A phenylalanine on a β-strand, in the company of a methionine, a leucine and a valine, marked out a largely hydrophobic site on the target, an RlmF-related methyltransferase from Vibrio. The binder was a nanobody, numbered here sequentially rather than by an antibody scheme. All structures were modelled, and the effects on binding are estimates that no experiment has tested.

The target sequence, possibly a single domain of the protein, was: GGQKSELWCPGGEAAFIMKMARESQLFATQVLWFTTLISKKDNIDMVRSELGKLRAKQVEVVEMSQGQKVSRFLAWSFMDDEQRQEWIAL

The starting nanobody was: QWQLVESGGGLVQAGGSLRLSCTASGFIFRIVIMGWYRQTAGNEREWVAFINTGGTTFYADSVKGRFTISRDNAKNTVYLQMNSLKPEDTAVYYCAAISMLDWKESWGQGTPVTVSS

Predicted structure:
């Protein structure tokens, strides 16, 4: 019924994140870190590979949940450590 | 270093609303991912909502459509607007922060919320 249509996400997480990653290049020098929720562990390697092709300088995966439901942030930056420190200092 | 202070908890009837606040002090708020967790007695903490530095929001399925997370960077504050509360929302609610400098989590002391039937 309608409840299931509100929850469907057939491969949508990976597609959504890949689109966000590609679009994020346009703001590479303006945004310190791009972040998104990534709930499926299997999608991490695929997205890391795409971020490498897009020349992200650093990618972090941070597990946030304690307990039975695990949530993860994926974060990426097109800045190196020095550039990020300069950005933070402003 | 980081200090997180929650407020706004209390007793409310089912169907009611409550707004939680969490004020962060210390480092640069604009580089911190903010979120809320909750914990019932005898259980593990459960993720509720996150808001990233760009304002994008994420919610656990159990609260989607009822809870709204927001942030005010000028006040170093994150909010959780809780609507249509149910008795199963009764918990201690914890503010959480993840600094983009070291990716470590910091936690507040918690604010209790009780939803009576």
């Amino acid at each position: 019924g309608g409840q299931k249509s509100e929850l469907w996400c057939p491969g949508g997480e990976a597609a959504f994140i890949m689109k966000m990653a590609r679009e994020s290049q346009l703001f590479a020098t303006q945004v310190l870190w791009f972040t998104t929720l990534i709930s499926k562990k299997d999608n991490i390697d695929m997205v890391r590979s795409e971020l490498g092709k897009l020349r992200a300088k650093q990618v972090e995966v941070v597990e946030m949940s304690q307990g039975q439901k695990v949530s993860r942030f994926l974060a990426w930056s097109f800045m190196d450590d020095e550039q990020r420190q300069e950005w933070i200092a402003l | 270093q980081w200090q997180l202070v929650e407020s706004g908890g209390g007793l409310v009837q089912a169907g009611g609303s409550l707004r939680l606040s969490c004020t962060a002090s210390g480092f640069i708020f604009r580089i911190v991912i903010m979120g809320w967790y909750r914990q019932t007695a005898g259980n593990e903490r459960e993720w509720v909502a996150f808001i990233n530095t760009g304002g994008t929001t994420f919610y656990a399925d159990s609260v989607k459509g009822r809870f709204t997370i927001s942030r005010d960077n000028a006040k170093n504050t994150v909010y959780l607007q809780m609507n249509s509360l149910k008795p199963e929302d009764t918990a201690v609610y914890y503010c959480a922060a993840i600094s983009m400098l070291d990716w470590k989590e910091s936690w507040g002391q918690g604010t209790p919320v009780t939803v009576s039937s």

In the starting model, that phenylalanine, Phe73, met the binder's Ile33 from CDR1, Phe50 and Phe58 from CDR2, and Ile98 from CDR3. Each mutant was made from the template, meaning the best design so far, and compared with it.

Gly54→Ala with Ser99→Asp was worth a look, because it left predicted binding about where it was. Neither position, in CDR2 and CDR3 respectively, touched the target steadily before or after, which probably explains the tolerance. Binder Ile98 gained a contact with target Val62, but the starting design remained the template.

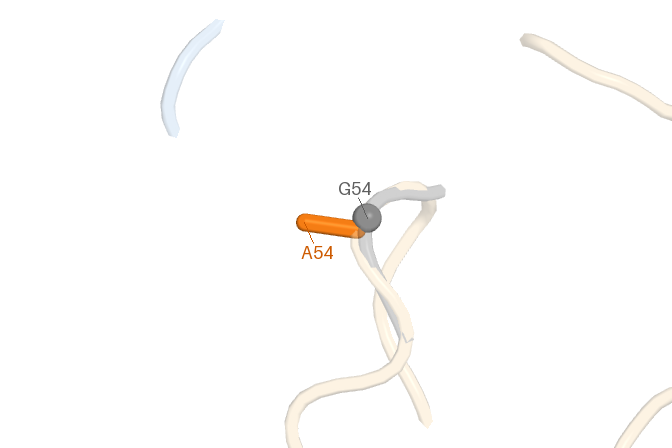
Gly54→Ala, with the old side chain gray and the new one orange; target residues, blue in close-ups, are too distant to appear here. Only one of the repeated predictions is pictured each time, with dashes for its possible hydrogen bonds; a bond that most other predictions lack is treated as absent in the text.

When the binder underwent Ile31→Trp and Met100→Glu, its complex was predicted to form far more readily. The larger Trp31 kept the CDR1 contact with target Leu32 and reached target Trp87, which binder Arg30 gave up. In CDR3, Glu100 lay against target Trp33 as methionine had, while framework Tyr37 gained a hydrogen bond to target Ser71. The comparison could not apportion the credit, and both swaps entered the template.

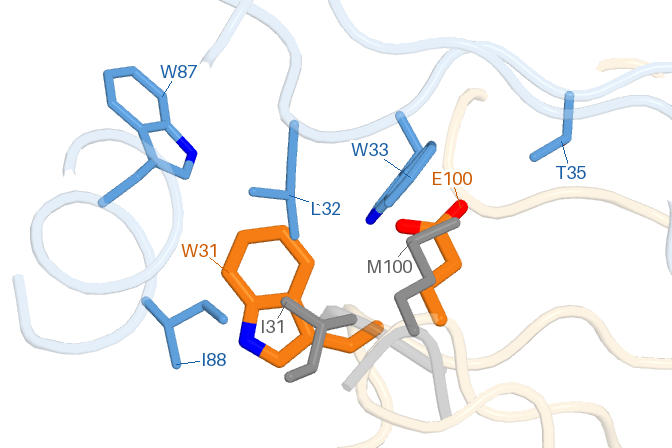
Ile31→Trp and Met100→Glu beside target Leu32, Trp33 and Trp87.

For modelled binding, Tyr59→Arg with Leu101→Tyr was very harmful. Position 59 in CDR2 had no steady partner in either form, and Tyr101 in CDR3 rested on target Ile88 just as leucine had. The contacts did not explain the loss.

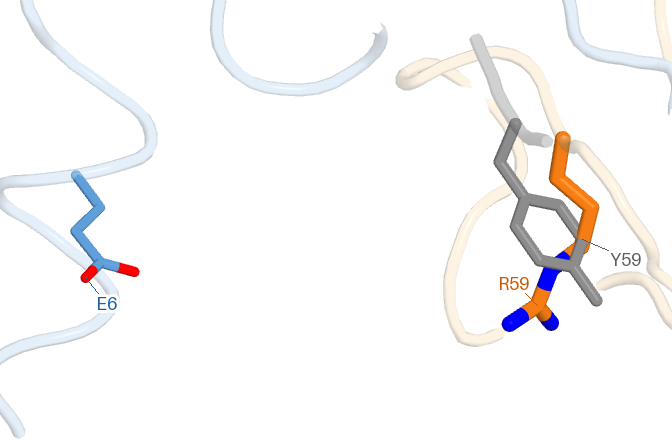
Tyr59→Arg near target Glu6.

Ile33→Trp with Asn52→Leu merited attention, because it greatly impaired predicted binding. Binder Trp33 added target Val62 and Ala75 to its predecessor's partners, Thr35 and Phe73. In CDR2, Leu52 touched target Thr35 and Phe73 but could not replace asparagine's hydrogen bonds to the threonine's backbone and side chain. The nanobody bound in a different orientation, perhaps because of the extra bulk, the lost polar anchor, or both.

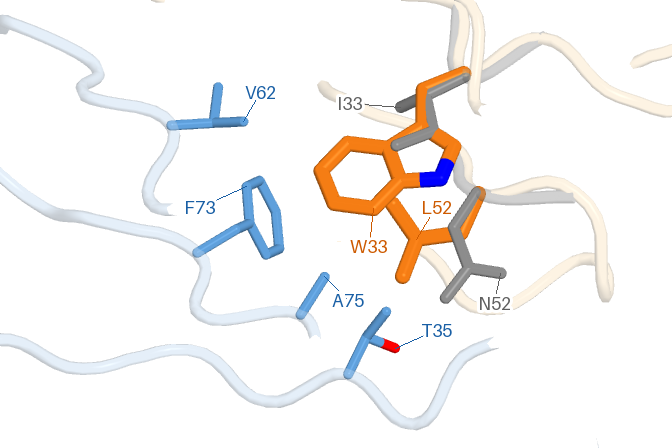
Ile33→Trp and Asn52→Leu among target Thr35, Val62, Phe73 and Ala75, with the old binder laid onto the new pose.

With Glu100→Leu and Trp103→His, the complex was expected to form far less readily, and the binder could not be placed reliably. In the template, both CDR3 residues lay against target Trp33, and Trp103 also covered target Glu60, Val62 and Ala75. A smaller, more polar histidine might fail to span that surface, although losing the glutamate could have mattered too.

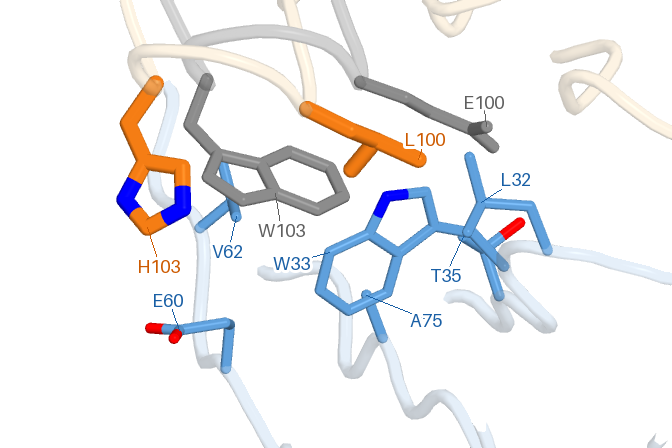
Trp103→His and Glu100→Leu with target Trp33, Glu60, Val62 and Ala75.

For computed binding, Phe58→Tyr with Glu100→Ala was severely damaging. Phe58 had nestled against target Leu7, Thr36 and Leu37, but the mutant gave no trustworthy arrangement to compare. The added hydroxyl may have fitted poorly there, or alanine may have offered too little surface to target Trp33.

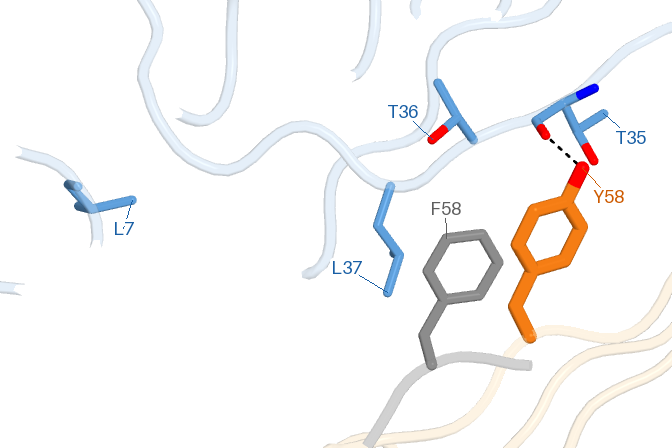
Phe58→Tyr beside target Leu7, Thr36 and Leu37.

Glu100→Asp with Glu105→Leu was of interest, because it sharply weakened predicted binding. Asp100 stayed against target Trp33 and hydrogen-bonded to it. Further along CDR3, Glu105 had contacted target Met64 and hydrogen-bonded to Ser65, whereas leucine only grazed target Val62 and Glu63, and the binder shifted. The loss of those polar links was a plausible cause, though the shorter acid at position 100 could not be excluded.

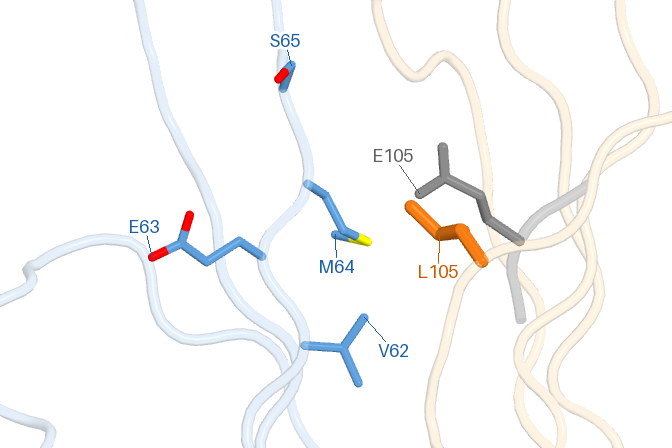
Glu105→Leu alongside target Val62, Glu63, Met64 and Ser65.

Once the binder carried Trp31→Ile and Gly54→Ala, its complex was predicted to form more readily. In a shifted pose, the restored isoleucine met target Ile88 as well as Leu32 and Trp87, while Ala54 brushed target Gly1. Binder Arg30 gained a hydrogen bond to the Ile88 backbone, and framework Trp47 replaced Tyr37 in bonding to target Ser71. Tryptophan was thus dispensable at position 31, suggesting that Glu100 had contributed to the earlier gain. This mutant became the template.

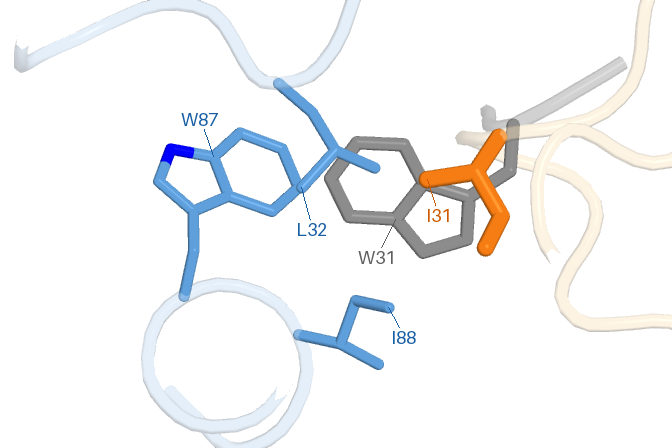
Trp31→Ile against target Leu32, Trp87 and Ile88.

For predicted binding, Ile33→Tyr with Ile98→Val was strongly detrimental. Tyr33 kept target Thr35 and Phe73 as partners, and Val98 reached target Val62 and Met64 in addition to Phe73. The binder moved, however, and its Ile31 left target Leu32 and Trp87. Reshaping the centre of the interface may have spoiled the fit at its edge.

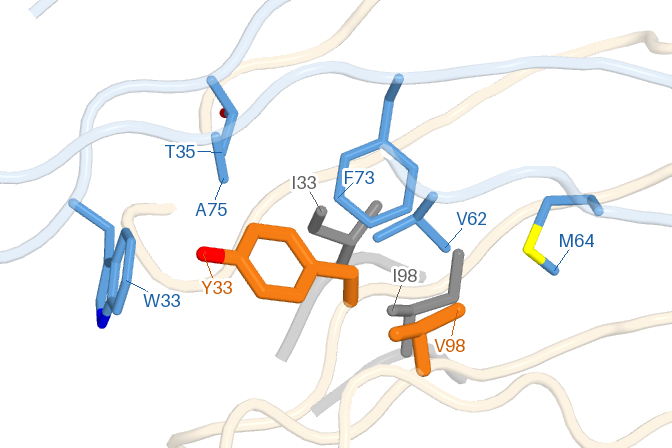
Ile33→Tyr and Ile98→Val around target Thr35, Val62, Met64 and Phe73.

Thr56→Lys with Leu101→His deserved notice, because it greatly reduced modelled affinity. Lys56 in CDR2 skimmed target Phe16, Met20 and Thr36, where threonine had made no steady contact, and His101 lost leucine's light touch on target Ile88. Binder Ile31 and Ile98 also parted from target Trp87 and Phe73, respectively. The glancing new contacts apparently did not repay the lost hydrophobic packing.

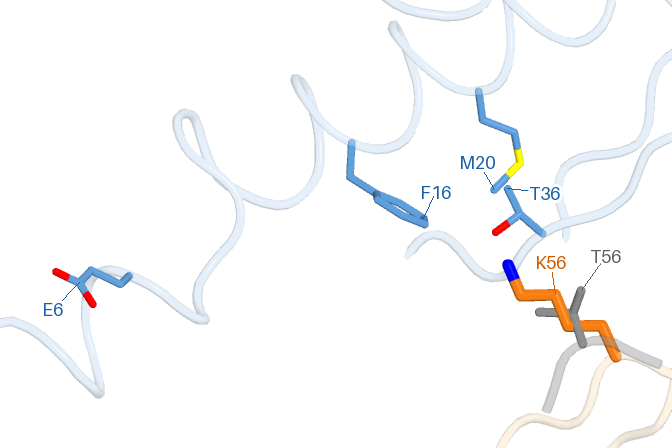
Thr56→Lys near target Phe16, Met20 and Thr36.

After Phe58→Asp and Glu100→Arg, the complex was expected to assemble far less readily, and no dependable binding geometry emerged. Aspartate put a charge where the ring had met target Thr36, Leu37 and Phe73, and burying a charge is generally costly. Arginine reversed the charge of a residue that had lain against target Trp33 and hydrogen-bonded to it through the binder's backbone. Either swap might have sufficed.

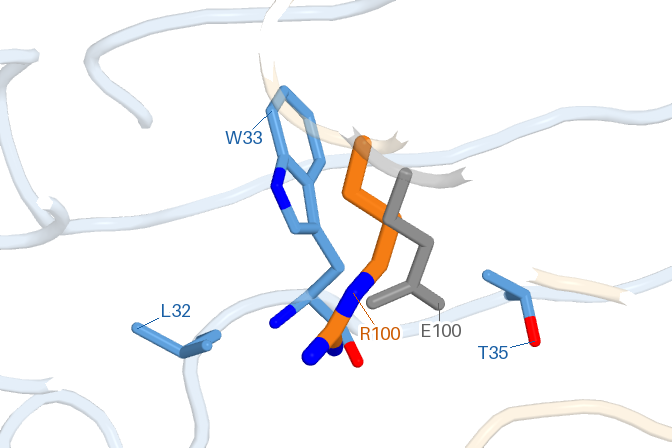
Glu100→Arg beside target Leu32, Trp33 and Thr35.

For computed binding, Ala54→Ser with Thr56→Arg was essentially inconsequential. Ser54 lost the faint contact with target Gly1, while Arg56 reached target Phe16 and hydrogen-bonded to Thr36. Such peripheral gains may only have offset the cost of ordering and desolvating a long side chain, and the template was kept.

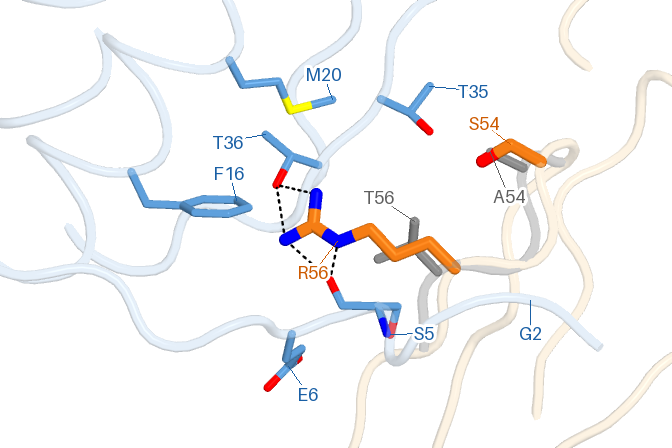
Thr56→Arg and Ala54→Ser with target Gly2, Phe16, Met20 and Thr36.

Thr56→Gln with Thr57→Ser was worth examining, because it scarcely moved predicted binding. Gln56 came lightly against target Met20 and Thr35, and position 57 had no steady partner with either residue. This stretch of CDR2 seemed to accept these neutral polar replacements without profiting from them, and neither was retained.

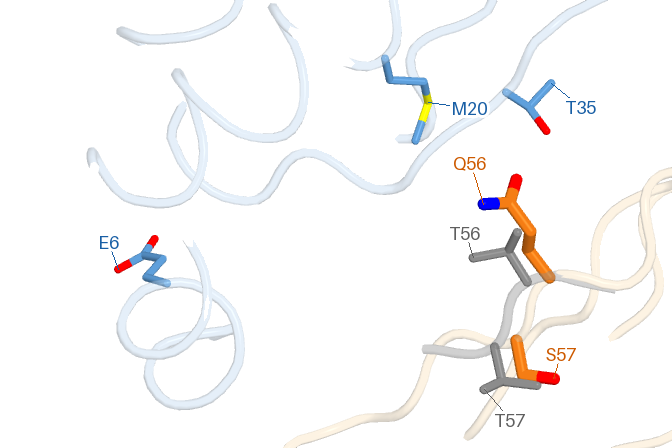
Thr56→Gln and Thr57→Ser near target Glu6, Met20 and Thr35.

When the binder took on Ile28→Pro and Glu105→Ala, its complex was predicted to form much less readily. Their slight contacts with target Ile88 and Met64, respectively, disappeared, and binder Ile31 came away from target Trp87 and Ile88. Proline restricts the backbone and could have distorted CDR1, but its effect was not separated from that of the alanine.

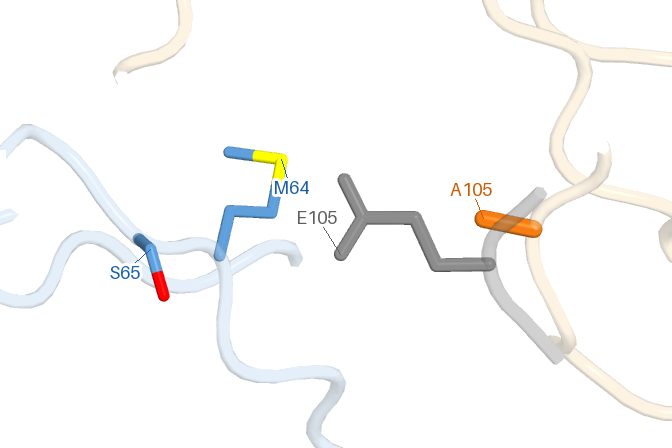
Glu105→Ala beside target Met64 and Ser65.

For modelled binding, Ile31→Leu with Phe58→Val was very costly. Leu31 held target Ile88 but lost Leu32 and Trp87. Val58 only just reached target Leu37, whereas the ring had also covered Thr36 and Phe73. The binder shifted, and its Asn52 lost the hydrogen bond to the target's Thr35 backbone, consistent with valine being too small to seat CDR2.

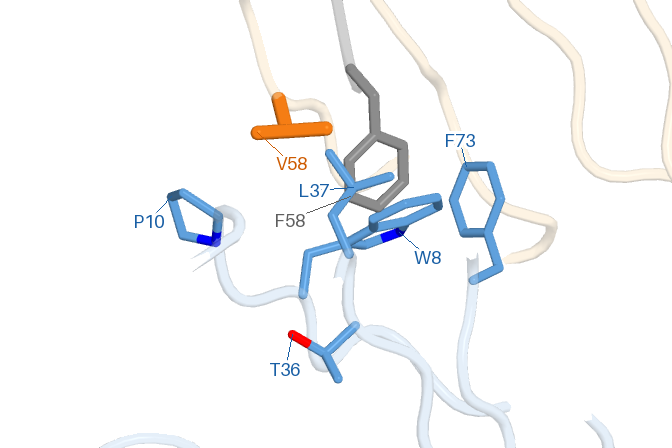
Phe58→Val facing target Thr36, Leu37 and Phe73.

Thr56→Lys with Phe58→Ile was instructive, because it severely impaired predicted binding. Lys56 merely brushed target Met20, and Ile58 kept only Leu37 of the ring's target partners. Binder Asn52 again lost its bond to the target backbone. Hydrophobicity alone appeared insufficient at position 58, although lysine had also featured in an earlier unfavorable pair.

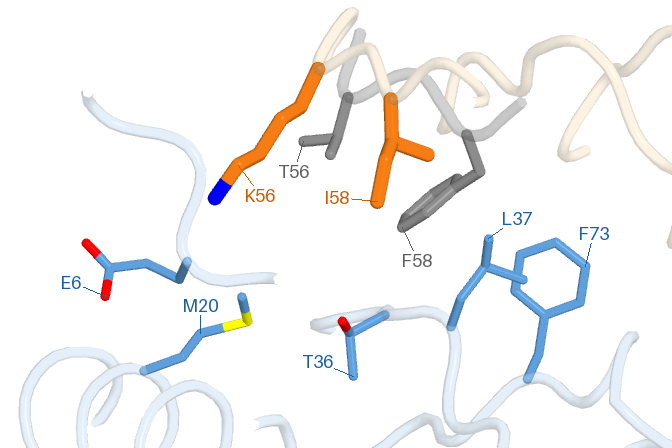
Phe58→Ile and Thr56→Lys with target Met20, Thr36, Leu37 and Phe73.

Given Ile31→Arg and Phe58→Leu, the binder was expected to form its complex far less readily. In a displaced pose, Arg31 retained only target Ile88, and Leu58 only target Leu37. The bond from binder Asn52 to the target backbone was lost, as with the other aliphatic replacements of Phe58, suggesting that the flat ring helped position the loop. Arginine's charge may also have been ill suited to its hydrophobic surroundings.

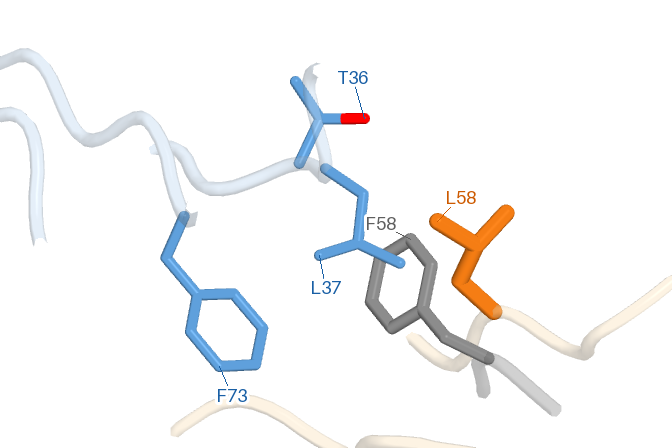
Phe58→Leu beside target Thr36, Leu37 and Phe73.

For predicted binding, Phe29→Tyr with Glu105→Ala was highly unfavorable. Tyr29 met target Ile88, where phenylalanine had lacked a steady partner, and Ala105 sat against target Met64, which glutamate had only grazed. Yet the binder shifted, its Arg30 lost the bond to the Ile88 backbone, and its Ile31 left target Leu32 and Trp87. The new CDR1 contact may have displaced better ones, though every mutant lacking Glu105 fared poorly.

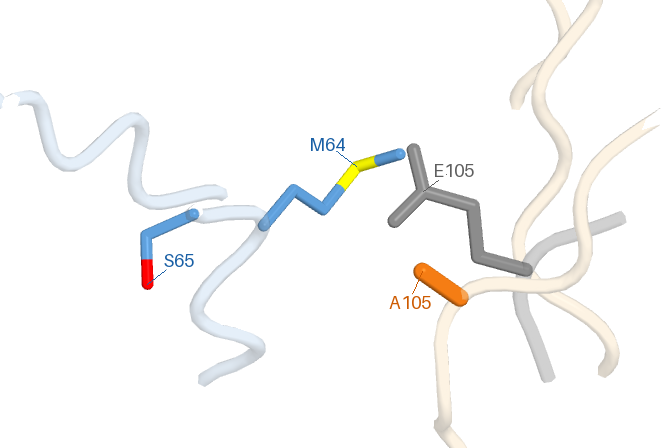
Glu105→Ala with target Met64 and Ser65.

The best design overall was the template produced by Trp31→Ile and Gly54→Ala. It differed from the start only by Gly54→Ala and Met100→Glu, yet was predicted to bind far better, with a confidently modelled interface. Glu100 seemed the likelier source of the gain, since Ala54 had made no clear difference when paired with Asp99, but neither was tested alone.

Its sequence was: QWQLVESGGGLVQAGGSLRLSCTASGFIFRIVIMGWYRQTAGNEREWVAFINTAGTTFYADSVKGRFTISRDNAKNTVYLQMNSLKPEDTAVYYCAAISELDWKESWGQGTPVTVSS

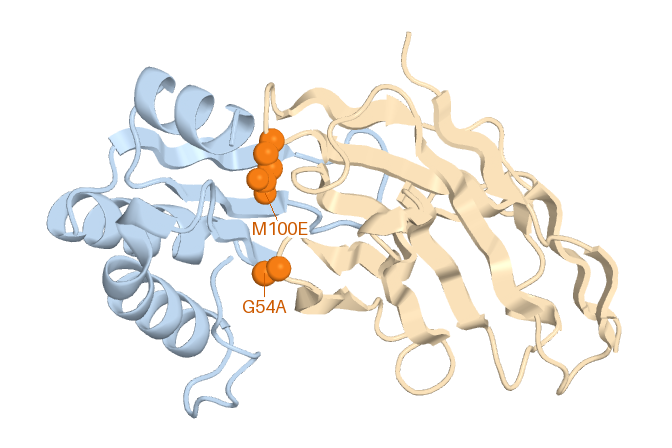
The final complex, with the target pale blue, the binder pale orange and the side chains that differ from the start as orange spheres.

Taken together, the predictions favored a binder that enclosed target Phe73 with isoleucines at positions 33 and 98 and phenylalanines at 50 and 58. Around this core, they favored a branched hydrophobic Ile31 against target Leu32, Trp87 and Ile88, a polar Asn52 bonded to target Thr35, Glu100 against target Trp33, and a broad Trp103 ring across the neighbouring strands. Framework Tyr37 and Trp47 added aromatic contacts but, like Phe50, were never varied. Positions 54, 56 and 57 tolerated some polar swaps without predicted benefit.

Because swaps came in pairs, the warnings were provisional. The predictions disfavored mutants that replaced Phe58 or Glu100, put an aromatic ring at position 33, removed the Asn52 amide or shrank Trp103. They also disfavored those that loosened CDR1 from its hydrophobic patch, introduced Lys56, or replaced Leu101 or Glu105, so a light contact was no assurance that a position was free to change.